Mutating an antibody Fv against ApaG

The antibody covered a patch of β-strands and adjoining loops on ApaG, a protein from Alphaproteobacteria. This surface mixed charged side chains, including two neighbouring arginines, with stretches of glycine, proline and valine. All structures and binding effects were computed with a model, and none was measured.

ApaG: MYSQTTRDIEVTVKPFYLDDQSSPGDNHFVWAYRVRIVNKGSRTVQLLRRHWVITDAIGRVQEVKGPGVVGEQPVLRPGDAYEYTSGTPLPTPSGIMVGTYEMEDEDGSAFDIAIPAFSLDSPHEKPRLN

Starting Fv: VH: QVQLQESGPGLVKPSETLSLTCTVSGFSLFNNELHWVRQAPGKGLEWLGVILDRINTFYNTPFTSRLTISVDTSKNQFSLKLSSVTAADTAVYYCARMQDDDLSHWGQGTLVTVSS VL: EIVLTQSPDFQSVTPKEKVTITCRASQSVSKYLHWYQQKPDQSPKLLIKHASTLESGIPSRFSGSGSGTDFTLTINSLEAEDAATYYCQQHYKARRTFGQGTKLEIK

The predicted pose of the binder on its target:
């Protein structure tokens, strides 16, 4: 469980390796990740855009940007929570994800909130020889 | 490198289901927005909907009861089904891809005529 | 729904002239507006992203400006190959919308 708070908005991420959707012999490893966003502040905000940076075990980087999450741009009143699940493949048995959400406050001002960096781990990581 | 190609029947009878397939290459169906857009003859572009990450769909409001977008990852395809069609659904249908908010790749389009 | 209204609907233009096309949004879309070019019997082609950023491979005679509700596409020295229909499209909301289009023809 990974968590980070920005401007009283808490983002929590829990990744899961999906063994049944992965094909290690073909260098295809799939994770789901569940995200929970909680507005602990006193102002209403709306999630506008997502930006993910995904790095595989050999340092190759992919970025994903766009409006909303899973087709939604949730409005979060004080105390509201929003939860969604999405997925990503990697060509390696491990990697790292990190990102930001762009939010809009009641005044129409945009600001970013951090998504905590989290590892994508699998049982197929090779042991080190030492 | 990135390519999208629409396919399906060019003629559909009223009240039937319009079914189209977009075959893709040069990119993963994960982490991409896959869109359907149409254009009636002599008219402008109309956004129909999107599928994200193979499973998450979002449809334009007039189409929510009739439109289904789905993905077949084993064939590198995503599909459109539009039920209960009328002559108003006659259009060129485009599939399109957006990744990183900054790129847009379109298929060549396929004309579908709804006529008895 | 965010409505995008383009002006003009149609314009007959002479090569080498400066052409200006406007797009007005019914509510603010910040900078999240794209411009597309569609030539006859072709699919749309992305020209300008995020109001003002020129897409790779697009000639420098094309430029975009604006934010909020008012946007402009400019072609500084029109060439014959620029005869096309131009569309603005907002991506501020997950539900995308297009302007009605502006058709440019060569005199």
């Amino acid at each position: 469980m990974y968590s980070q708070t920005t401007r009283d908005i808490e983002v929590t991420v829990k990744p899961f390796y999906l063994d049944d959707q992965s094909s290690p012999g073909d260098n295809h490893f799939v994770w789901a990740y569940r995200v929970r966003i909680v507005n602990k502040g006193s102002r209403t905000v709306q999630l506008l855009r997502r930006h993910w940076v995904i790095t595989d075990a050999i340092g190759r980087v992919q970025e994903v940007k766009g409006p909303g999450v899973v087709g939604e741009q949730p409005v979060l009143r004080p105390g509201d929570a929003y939860e969604y699940t999405s997925g990503t493949p990697l060509p390696t048995p491990s990697g790292i994800m990190v990102g930001t959400y762009e939010m809009e406050d009641e005044d129409g001002s945009a600001f970013d909130i951090a998504i905590p960096a989290f590892s994508l781990d699998s049982p197929h990581e090779k042991p080190r020889l030492n | 490198q990135v390519q999208l190609q629409e396919s399906g029947p060019g003629l559909v009878k009223p009240s039937e289901t319009l079914s189209l397939t977009c075959t893709v290459s040069g990119f993963s169906l994960f982490n991409n927005e896959l869109h359907w857009v149409r254009q009636a003859p002599g008219k402008g572009l109309e956004w129909l909907g999107v599928i994200l990450d193979r499973i998450n769909t979002f449809y334009n409001t007039p189409f929510t009861s009739r439109l289904t977008i789905s993905v077949d990852t084993s064939k590198n395809q995503f599909s459109l089904k539009l039920s209960s069609v009328t002559a108003a659904d006659t259009a060129v249908y485009y599939c399109a891809r957006m990744q990183d908010d900054d790129l847009s790749h379109w298929g060549q389009g396929t004309l579908v005529t709804v006529s008895s | 729904e965010i409505v995008l209204t383009q002006s003009p609907d149609f314009q007959s233009v002479t090569p080498k002239e400066k052409v200006t096309i406007t797009c007005r949004a019914s509510q603010s879309v910040s900078k999240y507006l794209h411009w597309y070019q569609q030539k006859p019997d072709q699919s749309p082609k992305l020209l300008i992203k995020h109001a003002s950023t020129l897409e790779s491979g697009i000639p420098s005679r094309f430029s975009g400006s604006g934010s909020g509700t008012d946007f402009t596409l400019t072609i500084n020295s029109l060439e014959a190959e620029d005869a096309a229909t131009y569309y603005c499209q907002q991506h501020y909301k997950a539900r995308r919308t297009f302007g009605q289009g502006t058709k440019l023809e060569i005199k």

Numbering runs sequentially along each chain rather than by an antibody scheme. Antibody residues are labelled heavy or light, and all others belong to ApaG. Each variant was built on and compared with the reference, the best design up to that point.

The first variant changed light Lys93 to Val and light Ala94 to Val. The lysine had only grazed Gln46, Pro67 and Gln73, and the alanine Pro67, Gly71 and Gln73. It ranked higher and became the reference. Light Val94 rested against Pro67 and Gly71, while heavy Asp100 gained contact with Lys65 and heavy Arg54 lost its hydrogen bond to Gln21. A larger nonpolar group probably covered the proline and glycine better, though the two mutations were not separated.

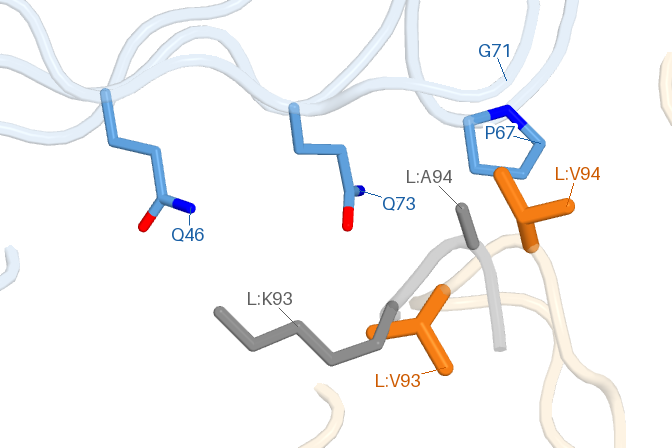
Light Lys93 to Val and Ala94 to Val near Gln46, Pro67, Gly71 and Gln73, with old side chains gray, new ones orange and target residues blue. These views use one predicted model apiece and draw its polar contacts as dashes; the text follows the consensus of the predictions, so the two can differ.

Next came heavy Asn56 to Ile, light His91 to Glu and light Tyr92 to Gln. The asparagine had brushed Val70, the histidine had hydrogen-bonded to Arg49 through side chain and backbone, and the tyrosine had lain against Leu48 with its backbone bonded to Gln73. Predicted affinity decreased sharply, and the antibody could not be placed reliably. Disturbing adjacent contacts on Leu48 and Arg49 was a plausible cause.

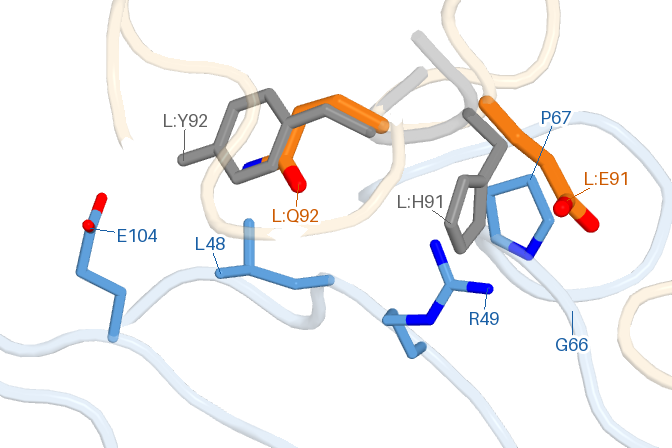
Light His91 to Glu and Tyr92 to Gln near Leu48, Arg49, Pro67 and Glu104.

Heavy Arg54 to Phe was paired with heavy Asp100 to Glu. The arginine had scarcely reached Gln21, and the aspartate had leaned on Lys65. The ranking hardly moved, so the reference stayed. The phenylalanine met Pro89, and the longer glutamate lay along Lys65 and Gly66 and formed a salt bridge with Arg49. These added contacts brought no evident net benefit.

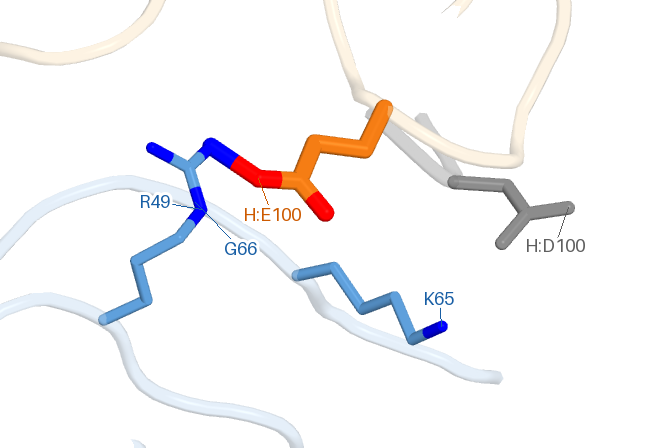
Heavy Asp100 to Glu near Arg49, Lys65 and Gly66, with the old antibody laid onto the new pose.

Light His91 to Glu then returned with light Arg96 to Met, altering residues that had bonded to Arg49 and pressed against Pro67, respectively. This variant ranked far lower, with no dependable binding geometry. Suspicion fell on the glutamate, common to both collapses, although it was never tried alone. Its charge should have suited an arginine, so its length may have been the difficulty.

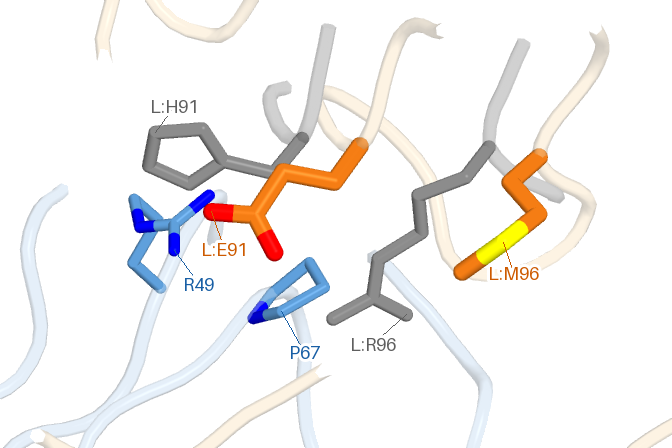
Light His91 to Glu and Arg96 to Met near Arg49 and Pro67.

Another variant combined light Tyr32 to Gln with light Val94 to Thr. The tyrosine had contacted Arg49 and Glu102, hydrogen-bonding to the latter, and the valine had covered Pro67 and Gly71. A large decrease in predicted affinity followed, and the modelled complex was uncertain. Threonine would put a hydroxyl into a nonpolar contact, but that effect could not be separated from losing the aromatic ring.

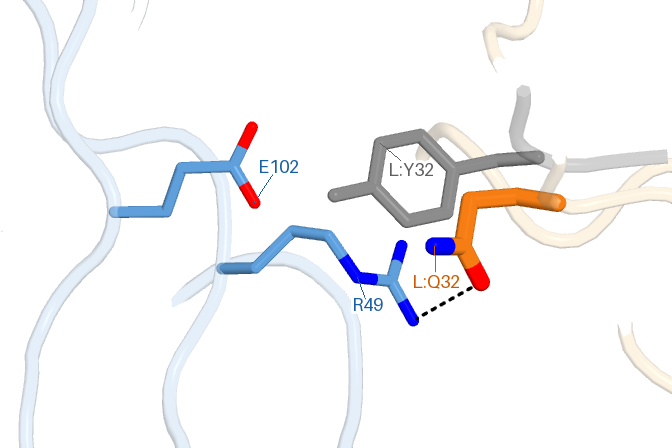
Light Tyr32 to Gln near Arg49 and Glu102.

Light Tyr32 to Gln was also tried with heavy Asn31 to Tyr and heavy Asp101 to Ile. The asparagine had touched Val64 and hydrogen-bonded to Thr88, and the aspartate had sat against Lys65. The design ranked much lower and found no convincing orientation. A bulky ring at heavy position 31 may have crowded its site, though either accompanying mutation could have contributed.

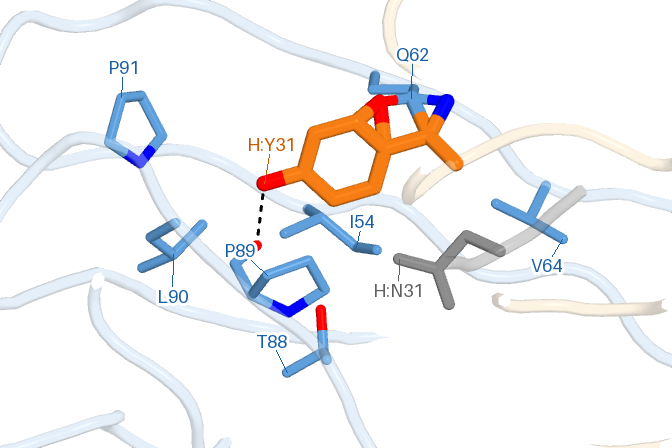
Heavy Asn31 to Tyr near ApaG's Ile54, Gln62, Val64 and Thr88.

The following variant made light His91 to Asp and light Val93 to Arg. The histidine had bonded to Arg49, whereas the valine had only skimmed Pro67 and Gln73. Predicted affinity increased, and both mutations were carried forward. Light Asp91 kept the backbone hydrogen bond to Arg49 and formed a salt bridge with it, while light Arg93 hydrogen-bonded to Gln46. The shorter acid apparently fitted where glutamate may not have, although the new arginine could share the credit.

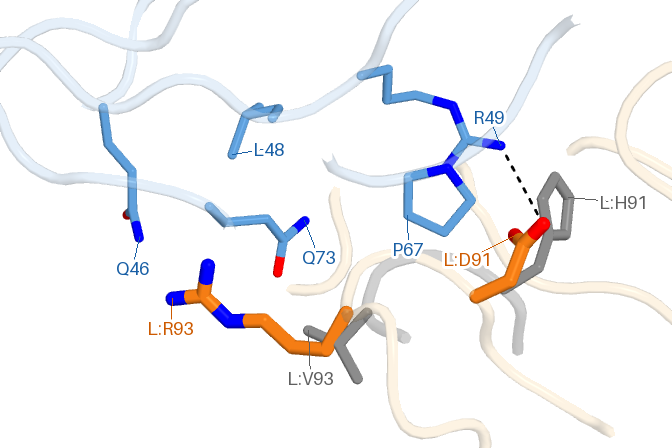
Light His91 to Asp and Val93 to Arg near Gln46, Arg49, Pro67 and Gln73.

Heavy Ile55 to Leu, heavy Phe58 to Ser and light Ser52 to Thr came together. Only the phenylalanine had made steady contact, with Val70 and Gly71. The variant ranked higher and replaced the reference. The new serine just reached Gly71, and the other two positions still lacked steady contacts, so the local changes did not explain the gain. Elsewhere, heavy Asn31 settled against Thr88 and the backbone of light Val94 bonded to Gln73, suggesting a small shift in seating.

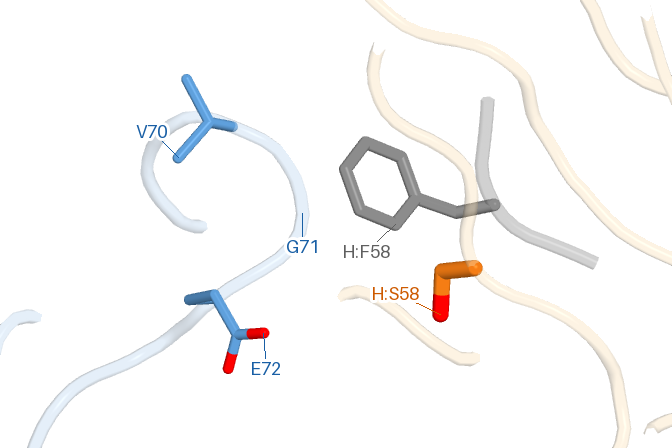
Heavy Phe58 to Ser near Val70, Gly71 and Glu72.

The next set was heavy Asn56 to Gly, heavy Asp100 to Asn and heavy Asp101 to Gln. These residues had, respectively, rested on Val70, grazed Lys65 and formed a salt bridge with Lys65. Predicted affinity was essentially unchanged, and the reference was retained. All three replacements made only glancing contacts. The lost salt bridge therefore seemed dispensable, as exposed ion pairs often are.

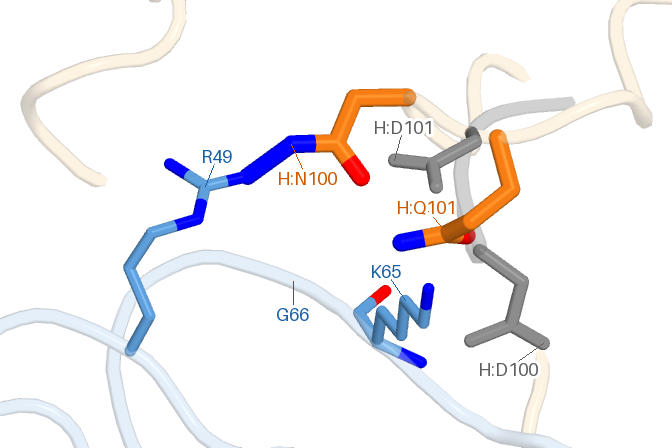
Heavy Asp100 to Asn and Asp101 to Gln near Arg49, Lys65 and Gly66, with the old antibody laid onto the new pose.

Heavy Arg54 to Ile was then joined by heavy Ser58 to Leu and heavy Met98 to Ser. The arginine had brushed Gln21 and the serine Gly71, while the methionine had no lasting contact. This design ranked higher and became the reference. Heavy Ile54 nestled against Val30 and Gly87, and heavy Leu58 covered Gly71. Heavy Leu52 also reached Val70, and heavy Asn31 traded packing against Val64 and Thr88 for contact and a hydrogen bond with Gln62. Aliphatic side chains probably suited these valine and glycine patches, though no single mutation was isolated.

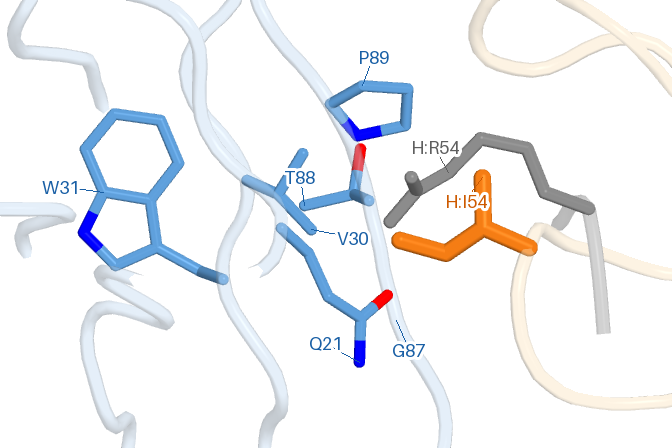
Heavy Arg54 to Ile near Gln21, Val30 and Gly87, with the old antibody laid onto the new pose.

A further variant carried heavy Asn31 to Gly, light Tyr32 to Leu and light Arg96 to Asn. The asparagine had touched ApaG's Ile54 and hydrogen-bonded to Gln62 and Thr88, the tyrosine had engaged Arg49 and Glu102, and the arginine had lain on Pro67. Predicted affinity decreased greatly. The glycine kept only faint contacts, the leucine held Arg49 without bonding to Glu102, and light Asn96 lost Pro67. Shortening side chains at three sites probably removed too much support.

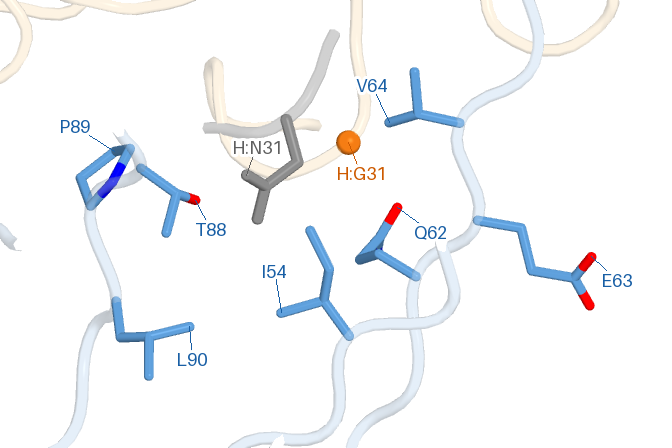
Heavy Asn31 to Gly near ApaG's Ile54, Gln62, Val64 and Thr88.

Heavy Phe30 to Met was tested with light Tyr32 to Gln and light Tyr92 to His. The phenylalanine had contacted His28 and Pro89, light Tyr32 had met Arg49 and Glu102, and light Tyr92 had engaged Leu48, Gln73 and Glu104. The variant ranked about level and was not adopted. Contacts with Pro89 and Arg49 survived, as did the backbone bond to Gln73, and heavy Thr73 gained a bond to His28. Both hydrogen bonds to the glutamates disappeared, so neither seemed essential here. The earlier collapses involving light Gln32 may thus have depended on the accompanying mutations or the older reference.

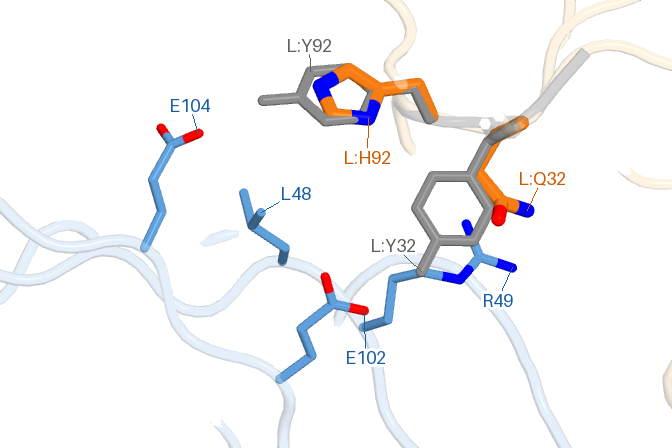
Light Tyr32 to Gln and Tyr92 to His near Leu48, Arg49, Glu102 and Glu104.

Heavy Asn31 to Glu and heavy Asn56 to His followed. The former asparagine had bonded to Gln62 and Thr88, and the latter had touched Val70 and bonded to the backbone of Thr85. There was no appreciable change in predicted affinity, and the reference stood. The replacements lost those hydrogen bonds but still lay against Gln62 and Val70, which may have been enough.

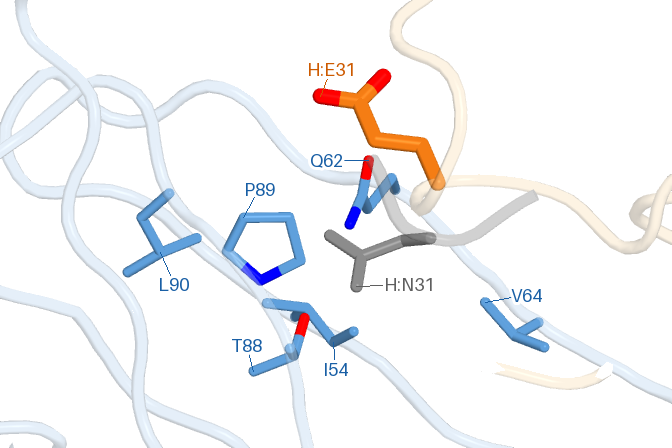
Heavy Asn31 to Glu near ApaG's Ile54, Gln62 and Thr88.

The same two sites were changed again, as heavy Asn31 to Ser and heavy Asn56 to Asp, along with heavy Glu33 to Tyr. The glutamate had formed a salt bridge with Arg50. This combination ranked far lower. The tyrosine hydrogen-bonded to Arg50 and touched Gly66, the serine bonded to Gln62, and the new aspartate bonded to Ser86 while heavy Asp53 lost its hold there. Losing the charge pair was a likely cause, perhaps compounded by repulsion between the two aspartates.

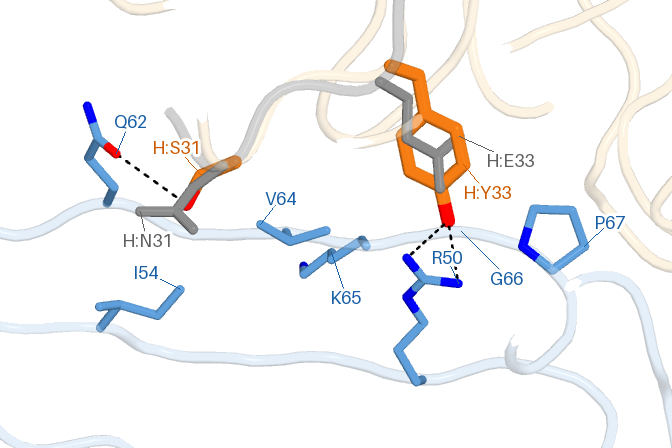
Heavy Asn31 to Ser and Glu33 to Tyr near Arg50, Gln62 and Gly66.

Heavy Phe30 to Val was combined with heavy Asn56 to Val. The ring had spanned His28 and Pro89, and the asparagine had engaged Val70 and Thr85. Predicted affinity decreased. The valines kept Pro89 and Val70 but lost the other partners, and heavy positions 53 to 55 shed packing against Ser86 and Gly87. Since methionine and histidine had been tolerated with the same direct losses, this wider loosening seemed the better explanation.

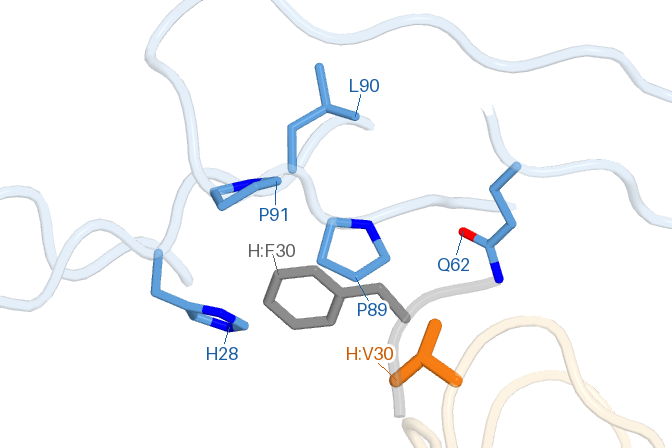
Heavy Phe30 to Val near His28, Gln62 and Pro89.

The best design was therefore the one that introduced heavy Ile54, Leu58 and Ser98, having inherited heavy Leu55 and light Thr52, Asp91, Arg93 and Val94. It ranked far higher than the start, and its interface was modelled with confidence.

Final Fv: VH: QVQLQESGPGLVKPSETLSLTCTVSGFSLFNNELHWVRQAPGKGLEWLGVILDILNTLYNTPFTSRLTISVDTSKNQFSLKLSSVTAADTAVYYCARSQDDDLSHWGQGTLVTVSS VL: EIVLTQSPDFQSVTPKEKVTITCRASQSVSKYLHWYQQKPDQSPKLLIKHATTLESGIPSRFSGSGSGTDFTLTINSLEAEDAATYYCQQDYRVRRTFGQGTKLEIK

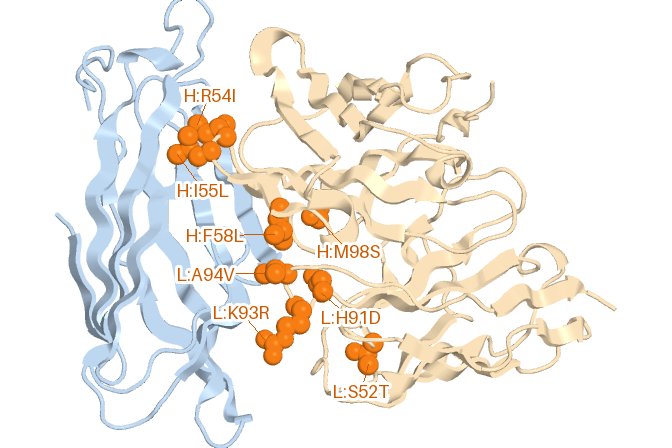
The final complex, with ApaG pale blue, the antibody pale orange and side chains that differ from the start as orange spheres.

Overall, the predictions favored an acid facing each of ApaG's neighbouring arginines: light Asp91 for Arg49 and heavy Glu33 for Arg50. Around these they favored aliphatic side chains over the glycine, proline and valine patches, with light Val94 on Pro67 and Gly71, heavy Ile54 on Val30 and Gly87, and heavy Leu52 and Leu58 on Val70 and Gly71. Medium-sized polar residues suited heavy positions 31 and 56, and light Arg96 seemed worth keeping against Pro67. The acids at heavy positions 100 and 101 and the hydroxyls of light Tyr32 and Tyr92 appeared to matter less.

The predictions disfavored variants with glutamate at light position 91, threonine at light position 94, or a replacement for light Arg96 or heavy Glu33. The same held for very small or bulky aromatic residues at heavy position 31, and for valines at heavy positions 30 and 56. Each of these was tested only alongside other mutations, so the individual preferences remain inferences.